# Designing a minibinder against a Myxococcia DUF4369 domain-containing protein

Target sequence: MRRVWLVWWAWVALASGGAACGEGGEPLAEYFTVSGTLTSISHDASGRNAYLRLVSGTPETTMSESGTRFAGARAEFLMRLVPAGSYTLHAFVDMDGNASSADPVASSGDLVSPGRSLSVYSNVRADIADDAWSLMP

Starting binder: QDFDKLTRAERRALRKIYRDMKKAGKSEEEIEAKFEEIRDEFGKEMVPGNPYAELQQKGVKEVFEEARKQ

The two are predicted to dock like this:
Amino acid sequence: MRRVWLVWWAWVALASGGAACGEGGEPLAEYFTVSGTLTSISHDASGRNAYLRLVSGTPETTMSESGTRFAGARAEFLMRLVPAGSYTLHAFVDMDGNASSADPVASSGDLVSPGRSLSVYSNVRADIADDAWSLMP
Amino acid sequence: QDFDKLTRAERRALRKIYRDMKKAGKSEEEIEAKFEEIRDEFGKEMVPGNPYAELQQKGVKEVFEEARKQ
């Protein structure tokens, strides 16, 4: 029984021959953090909630989400446990407080950012600068 | 969006981590150690002034216990 277990262990190591530093050579999914600063100077967003999503695929599927709140002209966000992959990042600022926290959707008068391609294969930062926002009609 | 709770995506990712580690032959002790590592990372919250960190950390442990009982 111990010898069979050791042979199984050796097989696992051989099967993972390309993964030099893996945890026992297993091909487990990798997860990363996406973080950044939202900046809004041209529009007064202080005290407003902002909501972010990472989407992928066709049709688009939400793969990660985060919420934050502006303190002055800035809000910090953090998305944890993001699977490795390629995404589009969307963000909006809830300028009149009408977004549902359970399923936040941008509405007329909110600030929205353009969709931004983001490759997540390590921890990444994705800042959204003041000039990225547009008022939603 | 409730800032006091894990997001739906975070819960989904934690369940997948458990299932994938289980399928890869990891022991319950190894999986628990991974979840404790994730929980500790949540306690190092980089978002300023997160008063909900403890509730979010509790959520990680709850997902582990839910998955283990299935």
């Amino acid at each position: 029984m111990r010898r069979v277990w050791l042979v199984w262990w050796a097989w696992v190591a051989l099967a993972s021959g390309g993964a030099a530093c893996g945890e026992g050579g297993e091909p487990l999914a990798e997860y990363f953090t996406v973080s950044g600063t939202l900046t809004s100077i041209s529009h007064d967003a202080s005290g407003r909630n902002a909501y972010l999503r990472l989407v992928s695929g066709t049709p688009e599927t939400t793969m990660s989400e985060s919420g934050t709140r502006f303190a002055g002209a800035r809000a910090e966000f953090l998305m944890r446990l993001v699977p490795a992959g390629s995404y589009t990042l969307h963000a909006f600022v809830d300028m009149d407080g009408n977004a549902s926290s359970a399923d936040p959707v941008a509405s007329s008068g909110d600030l929205v950012s353009p969709g931004r391609s983001l490759s997540v294969y390590s921890n990444v930062r994705a800042d959204i600068a003041d000039d990225a926002w547009s008022l939603m009609p | 969006q409730d800032f006091d709770k894990l997001t739906r995506a975070e819960r989904r990712a934690l369940r997948k981590i458990y299932r994938d580690m289980k399928k890869a032959g990891k022991s319950e002790e190894e999986i628990e150690a991974k979840f404790e590592e994730i929980r500790d990372e949540f306690g190092k919250e980089m978002v300023p002034g997160n008063p909900y960190a403890e509730l979010q950390q509790k959520g990680v442990k709850e997902v582990f216990e839910e998955a283990r009982k299935q």

All structures and binding effects described here come from computation; none has been measured.

## Helix 1 and the N-terminal loop

The first variant combines A9F, A24Y and P48R, and is expected to leave binding about the same. Binder F9 spreads across target T62 through E65, where alanine met only S64, and binder Y24 hydrogen-bonds to the backbone of target E26. Binder R48 finds no lasting partner. The binder also moves, losing the T7 contact and R8 backbone hydrogen bond to target E65, so gains and losses may cancel. The starting design remains the current lead.

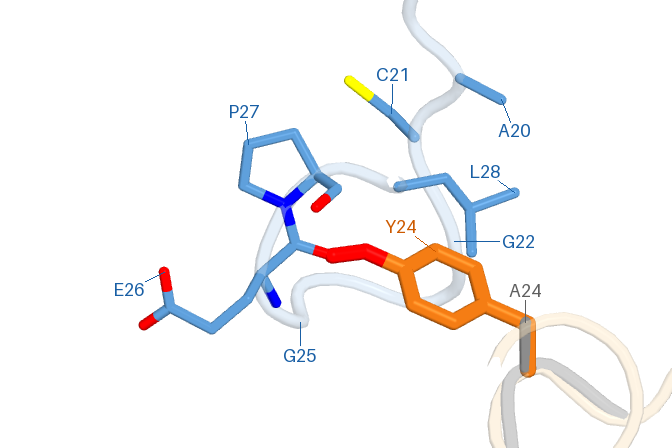
A24Y near target E26, P27 and L28, with the old side chain in gray, the new one in orange and target residues in blue. Each close-up shows one of several predicted models, with close polar atoms joined by dashes; only those that persist from model to model count as bonds in the text.

Together, F3I, R12E and K26N are expected to hurt. Binder F3 lay against target G67 and T68, but none of the new residues holds a contact, and binder R8 loses its salt bridge and backbone hydrogen bond to target E65. A flat ring may suit the exposed surface at a glycine better than branched isoleucine does.

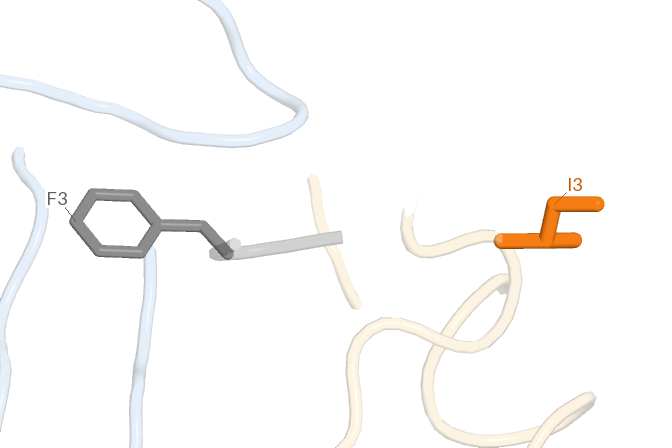
F3I, with no target residue close enough to be drawn.

## Around target R80 and S101

Next come E10D, R12Y and E45W, which are expected to hurt badly. Binder E10 and E45 both formed salt bridges with target R80. The shorter D10 only grazes it, while W45 rests against target L78 instead. Binder Y12 meets target W8, and binder R8 again loses its bonds to target E65. Aspartate keeps the charge but may lack the reach.

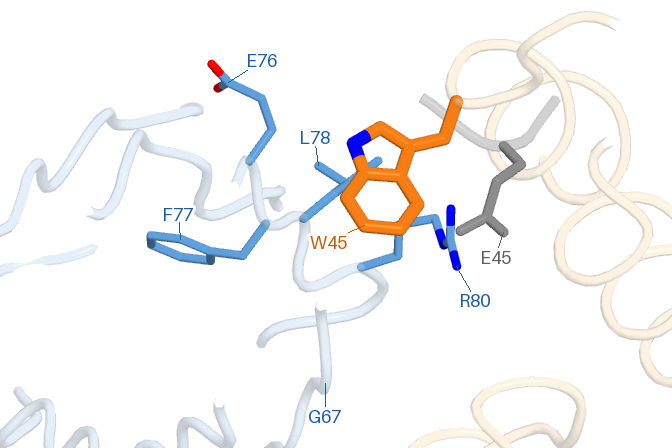
E45W beside target F77, L78 and R80.

With Q1N, F3H and M21D, the edits are expected to hurt considerably. Binder N1 gives up glutamine's contacts with target Y51 and S101, and D21 leaves target L28, a hydrophobic partner poorly suited to a carboxylate. Binder H3 stays against target G67 and T68 and even hydrogen-bonds to their backbone, but that does not rescue the variant.

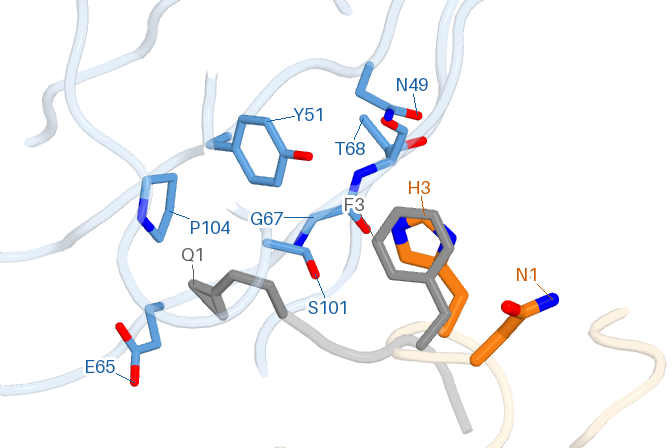
F3H and Q1N near target Y51, G67, T68 and S101.

The combination of Q1P, F3I and I17K is also expected to hurt greatly. The binder cannot be placed reliably, so there are no new contacts to interpret. Replacing binder F3 and putting a charge where binder I17 met the ring of target Y31 are both plausible causes.

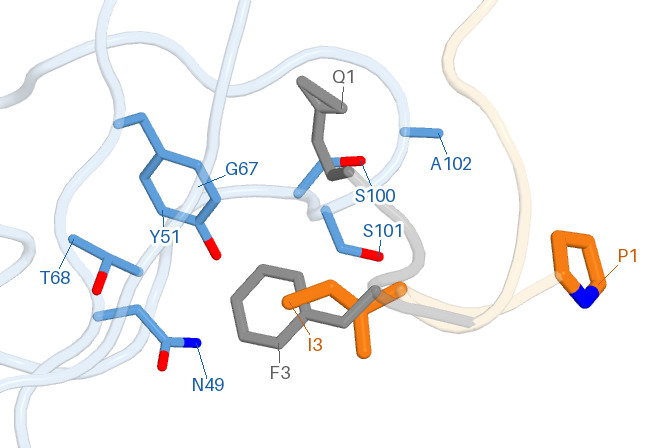
F3I and Q1P overlaid on the earlier pose, near target Y51, G67, T68 and S101.

F3L, F42E and Q56N are expected to hurt severely. Binder F42 covered target R80 and L81; glutamate makes a salt bridge with the arginine but abandons the leucine. Binder L3 loses the phenylalanine's contacts, and the shorter N56 loses glutamine's hydrogen bond to target R80. An added charge pair apparently cannot offset these losses.

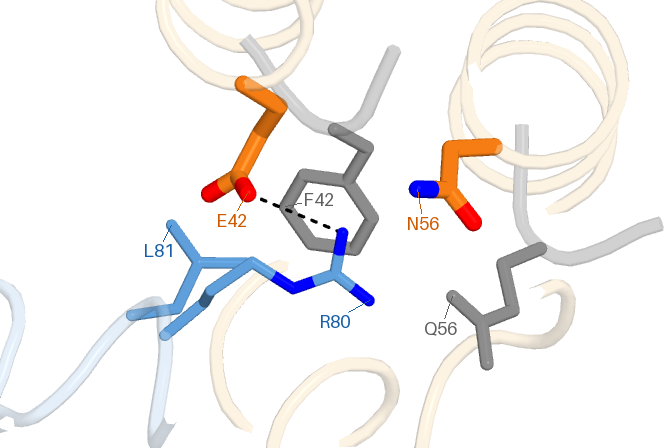
F42E and Q56N beside target R80 and L81.

A variant carrying E10R, I17L and F42L is expected to hurt a great deal. No trustworthy binding arrangement emerges. Binder R10 would put a positive charge where glutamate paired with target R80, so repulsion is a reasonable guess, although the leucines also reshape the surfaces that met target Y31, R80 and L81.

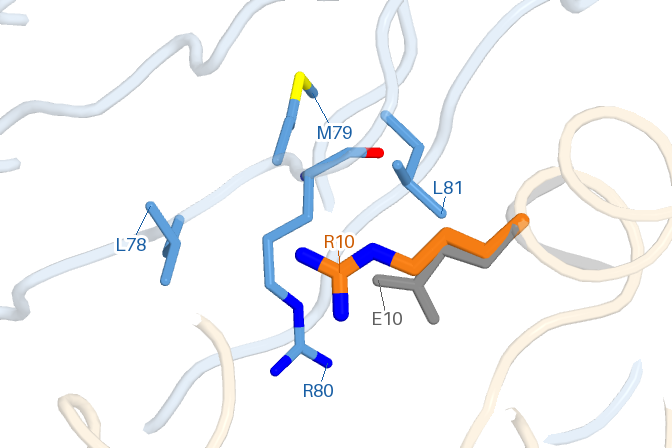
E10R overlaid on the earlier pose, beside target R80 and L81.

## The side facing target L28, Y31 and L81

K16L, D20Y and F42Y are expected to hurt substantially. Binder L16 loses lysine's faint contact with target Y31, and Y20 turns from the edge of target L28 to W9 and V12. Binder Y42 keeps target R80 but loses L81. In the altered orientation, binder E10 and Q56 both let go of target R80, suggesting that the new contacts come at the expense of the central site.

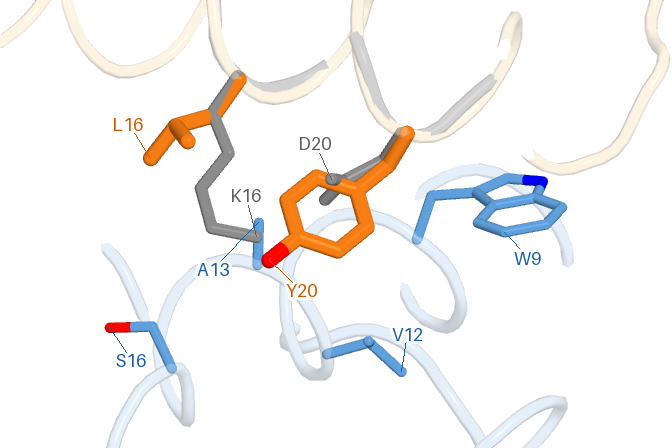
D20Y and K16L near target W9, V12, A13 and S16.

Pairing K16L with M21L and F42V is expected to hurt. Binder L16 and L21 preserve the old contacts with target Y31 and L28, whereas V42 only skims target R80 and misses L81. Binder A13 also loses target L81, and binder T7 and R8 loosen from target E65. Valine is probably too small to cover what phenylalanine did.

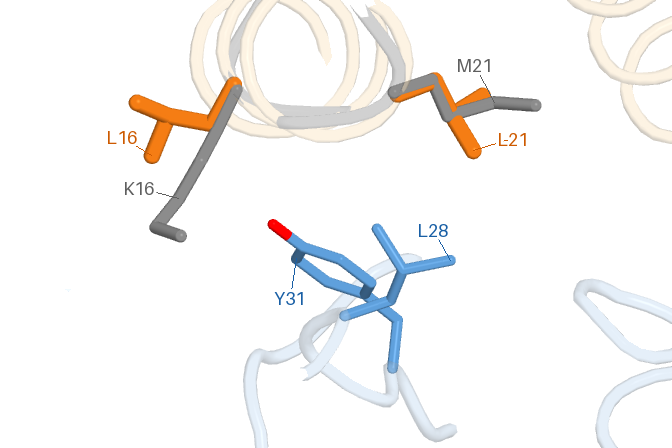
M21L and K16L beside target L28 and Y31.

Little change is expected from D2A, R8Y and M21A. Binder A2 still touches target S101 without aspartate's hydrogen bond, Y8 keeps the backbone hydrogen bond to target E65 without the salt bridge, and A21 nearly leaves target L28. These side-chain interactions seem dispensable, though a new contact between binder K34 and target W8 may compensate. The current lead is unchanged.

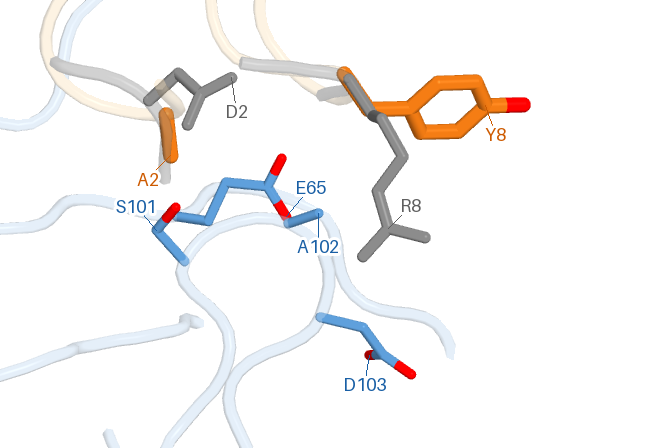
R8Y and D2A near target E65, S101 and D103.

## Helix 2 and the loop that follows

E29A, E45N and M46H are expected to help, and this variant becomes the current lead. Binder N45 gives up the salt bridge to target R80, and both it and H46 only brush target L78 and R80. Binder position 29 has no persistent contact before or after. The contacts do not explain the gain, but they suggest that the salt bridge from binder position 45 is optional.

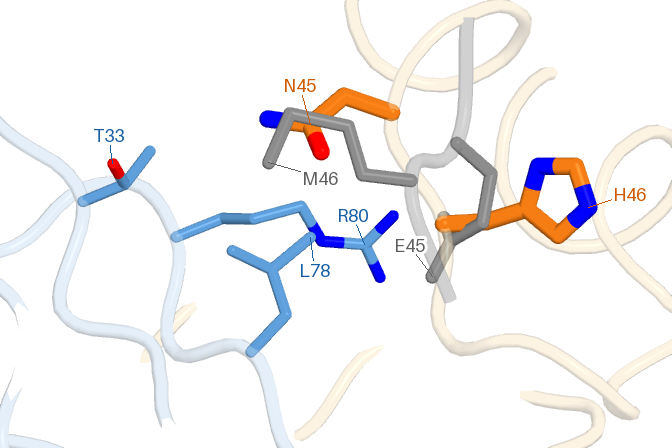
E45N and M46H near target T33, L78 and R80.

On that background, K16F, A29L and F42Q are expected to hurt markedly. Binder F16 just reaches target W9 and Y31, and L29 stays clear of the target. Binder Q42 retains target R80 but loses L81, as the glutamate and tyrosine did. The binder resettles, with its F3 leaving target T68 and its A9 leaving target E65. The recurring loss suggests that binder position 42 needs to cover the leucine as well as the arginine.

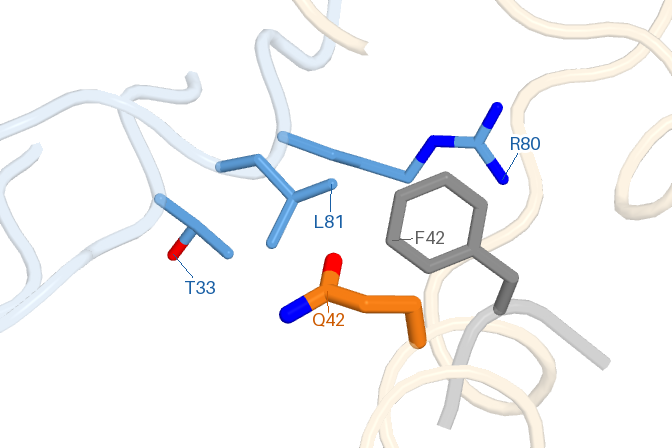
F42Q beside target T33, R80 and L81.

The set V47P, Y52P and F64Y is expected to help, and is carried forward as the current lead. Binder P47 sits against target R80, where valine met target F77. Binder positions 52 and 64 make no sustained contact either way, while binder F3 adds target N49 and Y51 to its partners. The prolines may stiffen the loop in a useful shape, but no single edit can be credited.

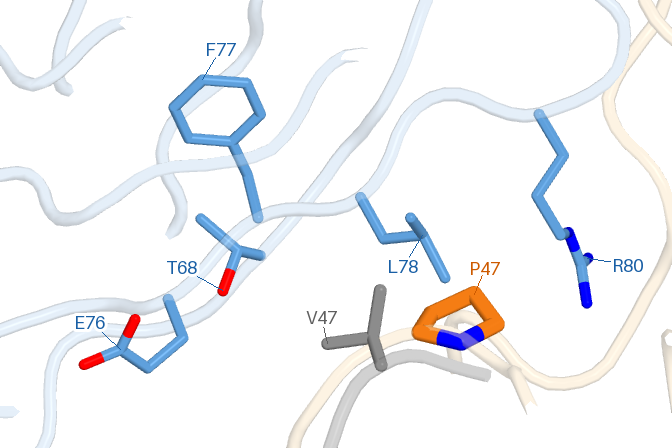
V47P near target E76, F77, L78 and R80.

## The R80 site and the edges of the interface

E10S, A13L and P47A are expected to hurt heavily. Binder S10 cannot make the salt bridge to target R80, and A47 moves from that arginine to target E76. Binder L13 extends beyond target L81 to Y31 and P83, yet binder N45 and Q56 lose their hydrogen bonds to target R80. Despite new bonds elsewhere, the missing charge and added bulk may together unseat the binder.

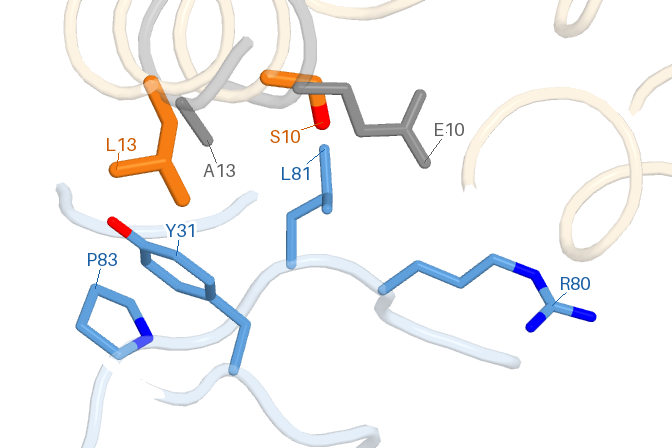
A13L and E10S among target Y31, R80, L81 and P83.

For D4P, K5P and Q56V, the expected effect is roughly neutral, so the current lead stands. Binder P4 comes into light contact with target S101, while P5, like the lysine, has no regular partner. Binder V56 loses the hydrogen bond to target R80. New hydrogen bonds from binder D2's backbone to target S101 and from binder R8 to the backbone of target A102 may balance that loss.

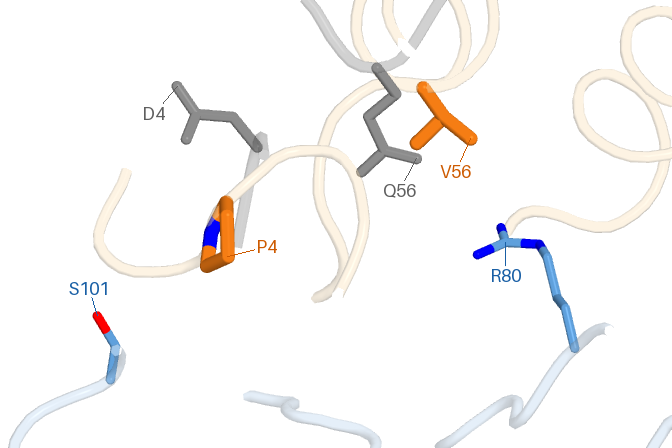
Q56V and D4P with target R80 and S101.

Combining D4P with K16Q and G59A is expected to help, making this variant the current lead. Binder P4 again grazes target S101, and binder D2 again gains its backbone hydrogen bond there, so the proline may organize this loop. Binder Q16 brushes target Y31 much as lysine did. Binder A59 stays off the target, though alanine generally stabilizes a helix better than glycine. The individual contributions remain unresolved.

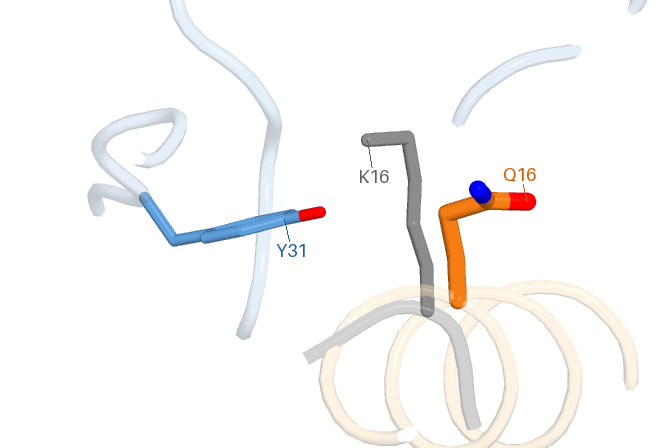
K16Q beside target Y31.

## The whole interface

That last variant is the best overall, carrying D4P, K16Q, E29A, E45N, M46H, V47P, Y52P, G59A and F64Y. It is predicted to bind far better than the start, and its interface is modelled with confidence.

Final binder: QDFPKLTRAERRALRQIYRDMKKAGKSEAEIEAKFEEIRDEFGKNHPPGNPPAELQQKAVKEVYEEARKQ

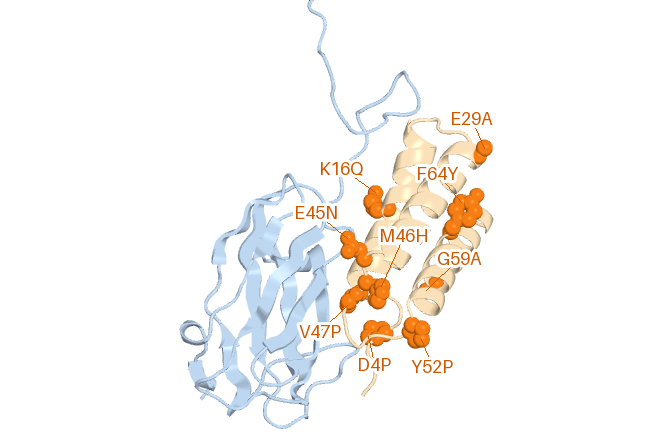
The final complex, with the target in pale blue, the binder in pale orange and side chains that differ from the start as orange spheres.

The predictions favor a binder that surrounds target R80 and L81. At binder position 10 they prefer glutamate, with the charge and length for a salt bridge to the arginine. At position 42 they prefer phenylalanine, which covers both target residues. Binder A13, L14 and I38 add nonpolar contact with the leucine, while N45, P47 and Q56 help hold the arginine, although the glutamine appears replaceable.

Further out, the predictions favor binder F3 against target N49, Y51, G67 and T68, and binder I17 against target Y31. Binder R8 pairs with target E65 and D103, but its charge seems less essential, as does the bulk of binder M21 at target L28. Prolines at binder positions 4, 47 and 52 accompany predicted gains, possibly by steadying the loops.

Every variant that replaces binder F3, E10, I17 or F42 is expected to hurt, even with a chemically similar residue. Because edits always come in groups, that evidence is circumstantial. Still, the predictions argue against changing those positions, and against adding bulk along helix 1 when it costs the hold on target R80 and L81.